How does a binder grip a largely helical surface where methionines and aromatic rings lie among charged and polar groups? It has to cover the greasy patches while giving any polar group it buries a partner. Our target is a DUF305 domain-containing protein from Sphingomonadales, and the design is a 71-residue minibinder with two helices. All the structures and binding effects here are computed, not measured.

Target sequence: MKGEAGGDTAMKSGMTPDPSNPYMASETDMHDKMMAAKGTDAAEMWTRKMIEHHKGALSMSEVALKETDDAMVREMAQKTIDMQTKEIADLQKMLTDEGKAAQ

Starting design: MDDMDDEERELLEEMDAMMDEYWGMIQQRRRNSSNREQQIENAMMFFQWERAMEPANRRFMRAMMRRRRRR

Predicted complex (target, then binder):
Amino acid sequence: MKGEAGGDTAMKSGMTPDPSNPYMASETDMHDKMMAAKGTDAAEMWTRKMIEHHKGALSMSEVALKETDDAMVREMAQKTIDMQTKEIADLQKMLTDEGKAAQ
Amino acid sequence: MDDMDDEERELLEEMDAMMDEYWGMIQQRRRNSSNREQQIENAMMFFQWERAMEPANRRFMRAMMRRRRRR
């Protein structure tokens, strides 16, 4: 503690990256956006929540690929990127097919 | 929003509850852990939670398909 803590004071504020927990910014952003997602009907609300979930999963997967060399984590991260990039496109199409703004 | 039936509302509440459960697990983890093993465990916990979402997502998509068929 001894006054050497320079540079680590903003770990929980906003979406600032946290070197001690590199996943925290992505997890917080995903949580906040999923809980705040709104829609005019149930289909829109679910779709927007799932888009934010999948964007969070992509973000966390990119962090995992940057931060670890564990083969199992990297394989799961790559599979998530491949699958959920396509799923985001499908979810966005569901919105625009209904005349609603993409997210 | 008022056009939601009971099944759709319950599924949305289930999604929110699953997110809250995951958020609670994050809060129990030491936020400042920087060791490699903890980072791997954190990533695996997320992927496990993500897989747990799939059944709820499939139930919701099925309910949405039924709603659209009312046309």

Each trial alters the parent sequence, the best design so far. Positions always refer to the binder.

## Trial 1

Q: We change D to P at position 16, F to I at 47 and M to R at 53. The aspartate pairs with target K49, the phenylalanine rests on target M76, A77 and T80, and the methionine grazes target M50 and H53. What happens?

A: Predicted affinity falls sharply, and no reliable complex emerges. Proline may disrupt the first helix, though any of the changes could contribute.

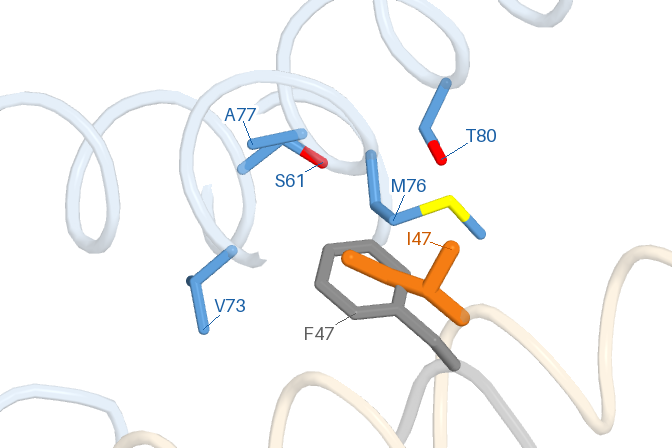
F to I at position 47 near target M76, A77 and T80, with the old side chain gray, the new one orange and target residues blue. The close-ups each come from a single predicted structure, whose polar contacts are dashed; the text follows the consensus of the predictions, so the two can differ.

## Trial 2

Q: What about M to E at position 15 with F to Q at 47? The methionine lies against target M34, W46, K49 and M50, and the ring covers the target's M76 patch.

A: This design comes out far behind in the prediction, with its placement uncertain. Polar groups probably suit these greasy patches poorly.

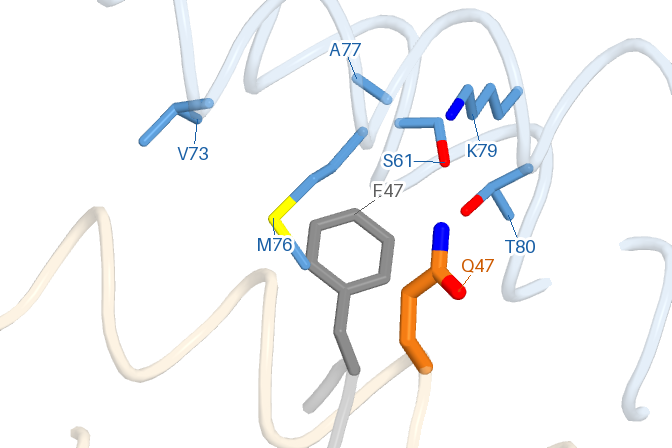
F to Q at position 47 near target M76, A77 and T80.

## Trial 3

Q: Position 39 touches target P22, position 46 contacts target M30, A57 and M60, and position 47 meets target M76. How do Q to L at 39 and F to L at both 46 and 47 fare?

A: Predicted affinity falls, and the model cannot place the binder convincingly. Leucine is hydrophobic but may not fill the space of a ring.

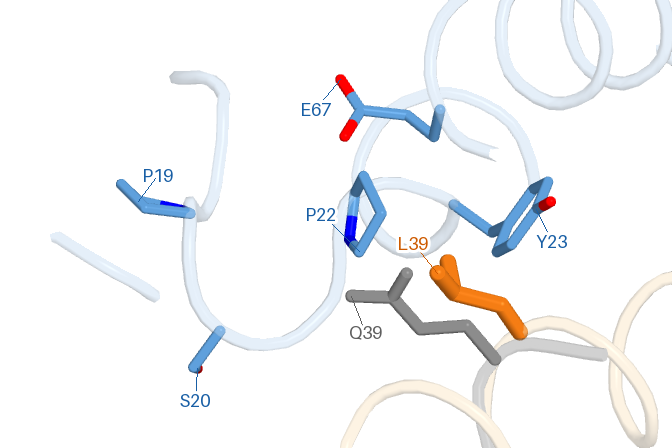
Q to L at position 39, overlaid on the earlier pose, near target P22 and Y23.

## Trial 4

Q: Now take D to E at position 16, A to K at 43 and E to Q at 50. The old residues meet target K49, Y23, and H53 and Q84, respectively. What follows?

A: There is a large fall in predicted affinity, with no trustworthy pose. One suspect is the long, charged lysine in alanine's place.

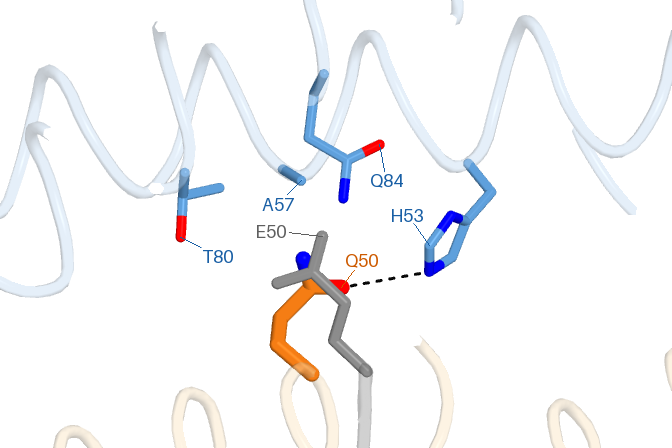
E to Q at position 50 near target H53 and Q84.

## Trial 5

Q: Suppose we change L to G at position 12, D to N at 20 and F to W at 46. The leucine contacts target A42, M45 and W46, the aspartate brushes target H31 and M35, and the ring sits by target M60. Better or worse?

A: The variant comes out behind in the prediction, without a dependable pose. Glycine gives up packing and may loosen the helix, while tryptophan may be too bulky.

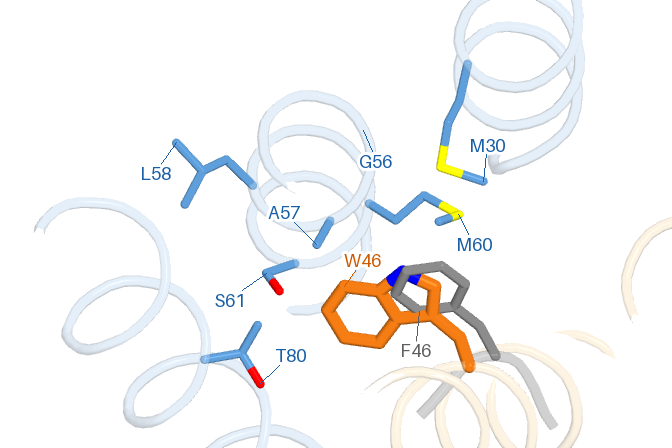
F to W at position 46 near target M30, A57 and M60.

## Trial 6

Q: What does Q to E at position 39 do alone, where glutamine rests on target P22?

A: Predicted affinity holds about steady, so the parent stays. Glutamate only skims target S20, P22, Y23 and E67, suggesting the old contact contributes little.

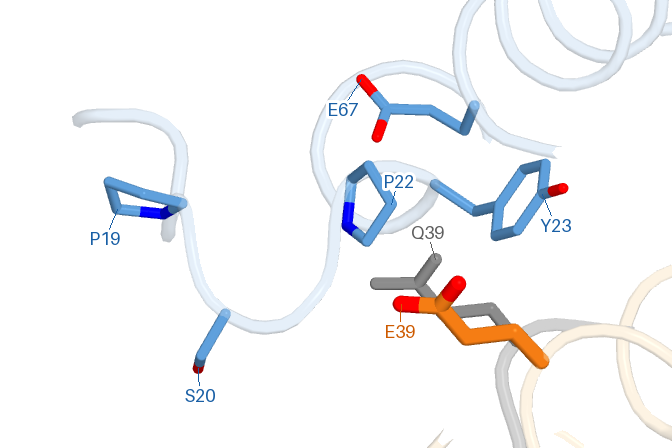
Q to E at position 39 near target P22, Y23 and E67.

## Trial 7

Q: The binder's R36 lightly touches target T68, D69 and D70. What comes of R to N at position 36?

A: The prediction is essentially level, and the parent stays. Asparagine just reaches target T68; the arginine apparently gains little from the nearby acids.

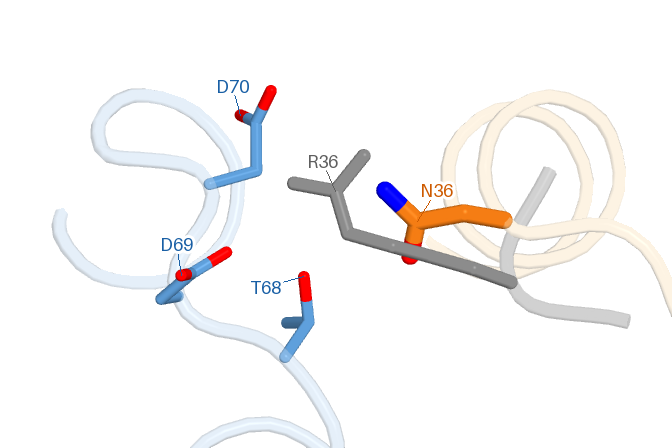
R to N at position 36 near target T68, D69 and D70.

## Trial 8

Q: Consider A to I at position 43, E to D at 50 and M to Q at 53. Alanine touches target Y23, glutamate contacts target H53 and hydrogen-bonds to Q84, and methionine grazes target M50 and H53. Which way does it go?

A: Predicted affinity rises, making this the parent sequence. Isoleucine reaches target Y23, M60 and V73, plausibly filling a hydrophobic hollow. Aspartate hydrogen-bonds to target H53 and Q84, while glutamine makes no lasting contact. The credit cannot be divided.

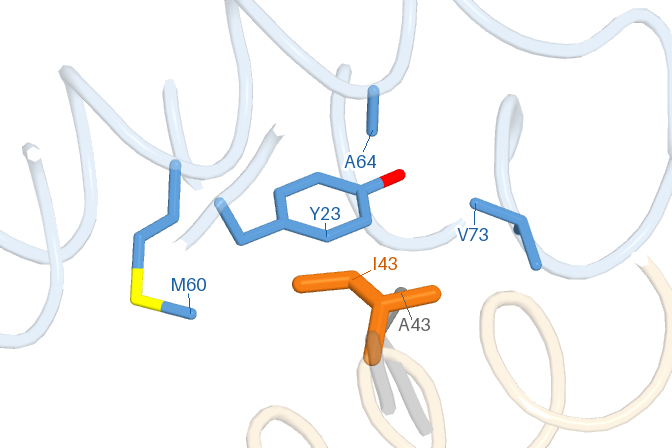
A to I at position 43 near target Y23, M60 and V73.

## Trial 9

Q: Position 19 lies against target H31 and M34, and position 64 against target A42. What do M to H at 19 and M to Y at 64 bring?

A: The pair comes out far ahead in the prediction and is carried forward. Histidine keeps the packing and hydrogen-bonds to target H31. Tyrosine rests on target A43 and M94 and hydrogen-bonds to E98. Rings bearing polar groups seem well matched to these mixed surfaces.

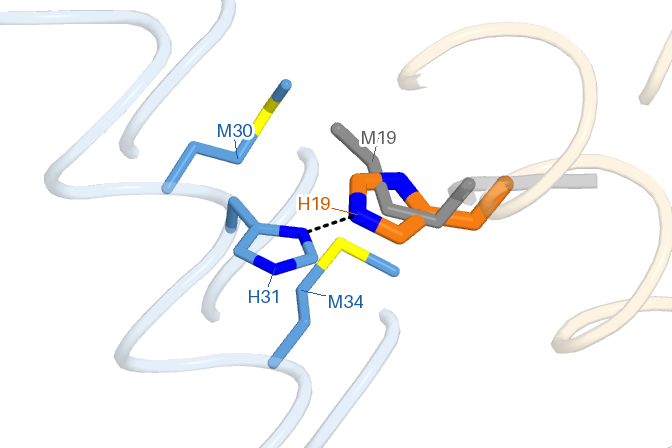
M to H at position 19 near target H31 and M34.

## Trial 10

Q: We make S to A at position 34, W to F at 49 and E to Q at 54. Serine brushes target S20, tryptophan leans on target H53, and glutamate sits near target E87. What results?

A: Predicted affinity rises, and all three changes are kept. Alanine still brushes target S20, and the other two make no persistent contact. Relief of repulsion from target E87 is a possible reason, but it is not isolated.

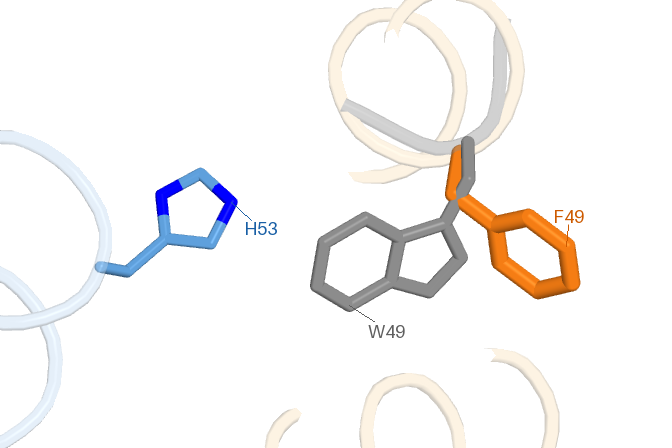
W to F at position 49 near target H53.

## Trial 11

Q: Glutamine at position 53 only grazes target M50 and H53. What if we restore the original, Q to M at 53?

A: The reversal comes out behind in the prediction. Methionine packs against target H53, but the binder's R30 loses its bonds to target M24 and E27. A new contact need not help, and why this one costs is unclear.

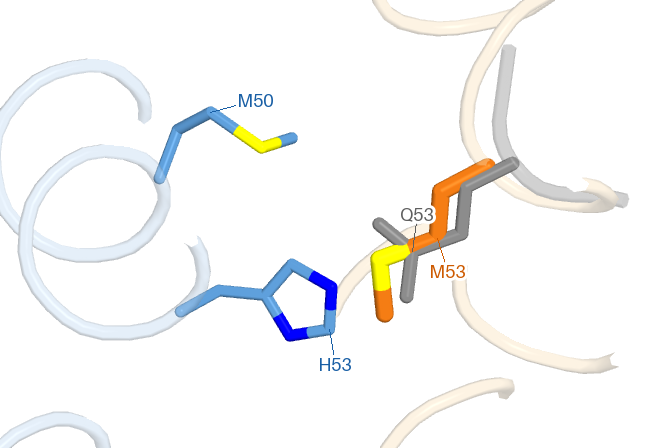
Q to M at position 53 near target M50 and H53.

## Trial 12

Q: Take M to R at position 15, R to Q at 30 and Q to E at 54. Methionine contacts target W46, K49 and M50, arginine bonds to target M24, E27 and T28, and glutamine has no regular partner. What is the net effect?

A: Predicted affinity hardly moves, and the parent stands. The new arginine retains only target M50, glutamine hydrogen-bonds to target N21 and touches M24, and glutamate skims target M83. Gains and losses may cancel.

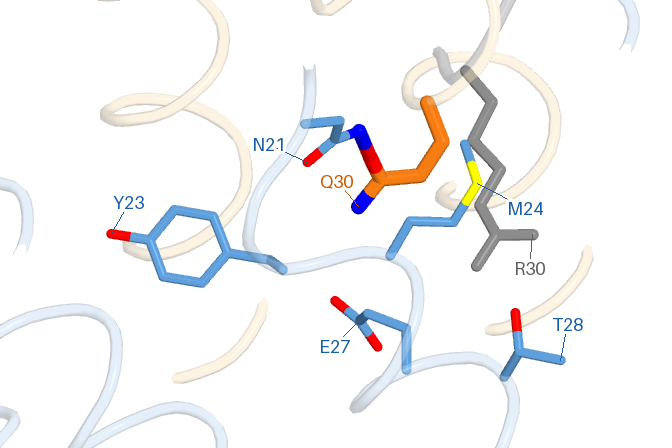
R to Q at position 30 near target N21, M24 and E27.

## Trial 13

Q: How about F to I at position 47, Q to Y at 54 and F to I at 60? The first ring covers target M76 and A77, the second covers target A43 and W46, and the glutamine is unengaged.

A: Predicted affinity falls steeply, and the binder shifts. Isoleucine 47 touches target M76 and T80, but isoleucine 60 loses its hold. Tyrosine presses on target W46, M50, H54, E87 and L91, perhaps displacing the helix.

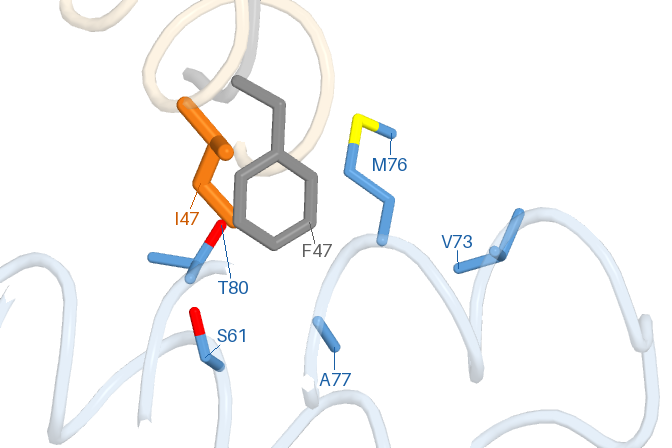
F to I at position 47 near target M76, A77 and T80.

## Trial 14

Q: We try R to K at position 30, F to H at 60 and R to F at 71. The arginines form salt bridges with target E27 and E98 respectively, and the ring sits on target A43 and W46. Your guess?

A: The prediction puts it far behind. Both salt bridges go, as does the bond from binder Y64 to target E98. Histidine keeps the packing and adds target M94 and a hydrogen bond to T47, seemingly too little compensation.

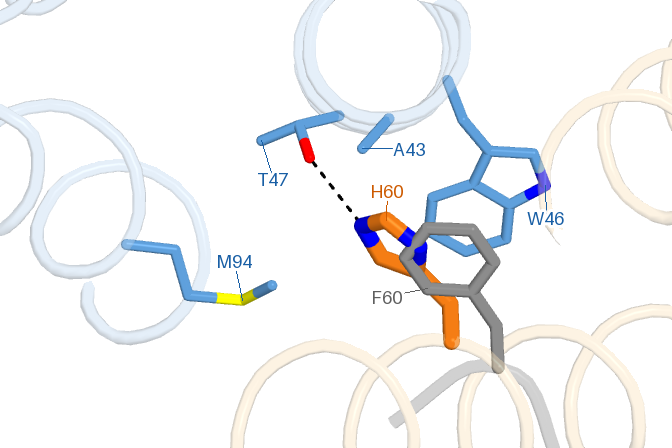
F to H at position 60 near target A43, W46 and T47.

## Trial 15

Q: Isoleucine at position 40 lies against target D70. What does I to E at 40 do?

A: Predicted affinity rises, giving a new parent sequence. Glutamate hydrogen-bonds to target T68, while binder Q39 settles against target N21 and Y23, and binder F47 against T80. These gains apparently outweigh the like charge of target D70.

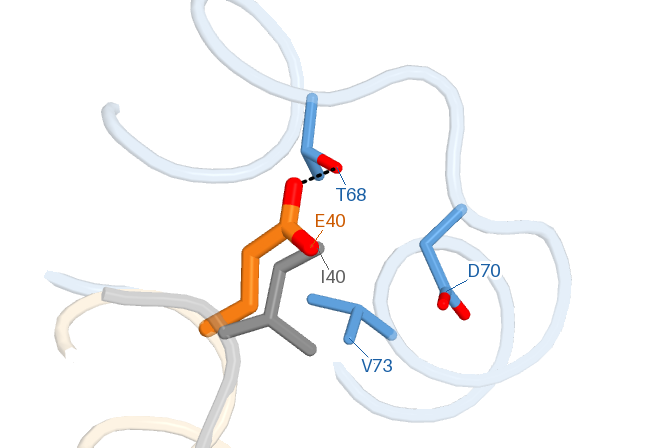
I to E at position 40 near target T68 and D70.

## Trial 16

Q: Consider E to R at position 8, R to K at 36 and Q to L at 53. Glutamate skims target A42 and A43, arginine hydrogen-bonds to the backbone of target E67, and glutamine grazes target M50 and H53. What happens?

A: Predicted affinity falls a long way. Arginine reaches target A43 and leucine meets target H53, but lysine loses the backbone bond. That loss, or a hydrophobic residue at 53 again, may be responsible.

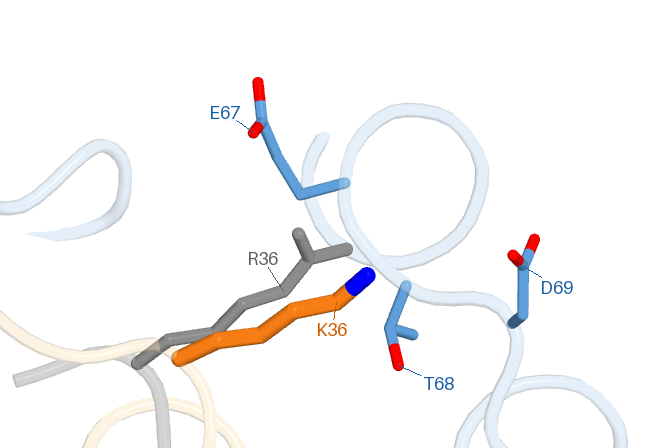
R to K at position 36 near target E67 and T68.

## Trial 17

Q: Positions 37 and 42 have no steady partners, and 53 only brushes target M50 and H53. How do E to P at 37, N to S at 42 and Q to M at 53 fare?

A: Together they come out far behind in the prediction. Serine touches target Y23 and hydrogen-bonds to E27, and methionine meets target M50, but binder Q39 loses target S20 and N21. Proline makes no contact and may distort the second helix.

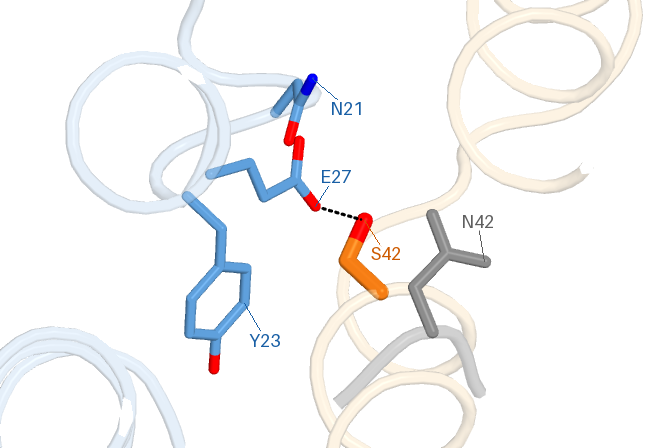
N to S at position 42 near target Y23 and E27.

## Trial 18

Q: What of I to S at position 26, R to K at 30 and I to E at 43? Position 26 rests on target E27, 30 touches target M24 and pairs with E27, and 43 nestles among target Y23, M60 and V73.

A: The fall in predicted affinity is large. Serine hydrogen-bonds to target E27, and lysine keeps the salt bridge. Glutamate bonds to target Y23 but leaves M60, and a charge in this hollow is probably costly.

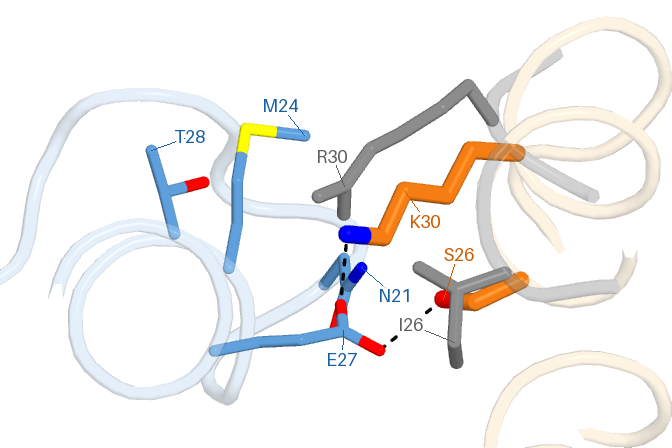
R to K at position 30 and I to S at 26 near target M24 and E27.

## Trial 19

Q: Asparagine at position 42 has no lasting contact with the target. What does N to S at 42 do alone?

A: Predicted affinity falls. Serine merely brushes target E27, while binder Q39 slips from target N21 and Y23 to P22, and binder E40 loses packing on target T68. The asparagine may help position its neighbours.

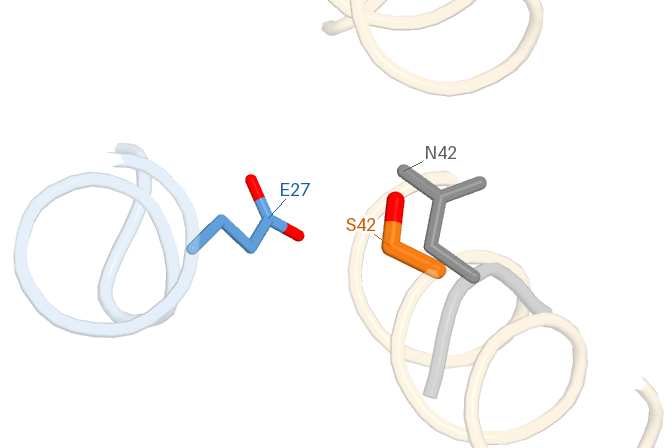
N to S at position 42 near target E27.

## What the target wants

The best design comes from trial 15 and also carries the changes from trials 8, 9 and 10. It comes out far ahead of the start in the prediction, with a confidently modelled interface.

Final design: MDDMDDEERELLEEMDAMHDEYWGMIQQRRRNSANREQQEENIMMFFQFDRAQQPANRRFMRAYMRRRRRR

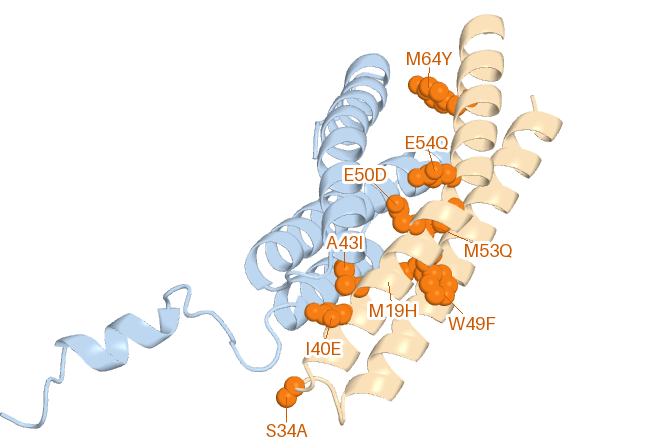
The final complex, with the target pale blue, the binder pale orange and the side chains that differ from the start as orange spheres.

The predictions favor a hydrophobic core: binder I43 among target Y23, M60 and V73, binder F46 and F47 against the target's M60 and M76 patches, and binder L12 and F60 on target W46. Around it, they favor side chains that both pack and hydrogen-bond: binder H19 with target H31, Y64 with target E98, E40 with target T68 and D50 with target Q84. Glutamine is preferred to methionine at position 53, and asparagine to serine at 42.

The predictions argue against helical prolines, charge at position 43, lysine at 30 and replacing the phenylalanines at 46, 47 or 60, although each of these warnings rests on changes tested in combination.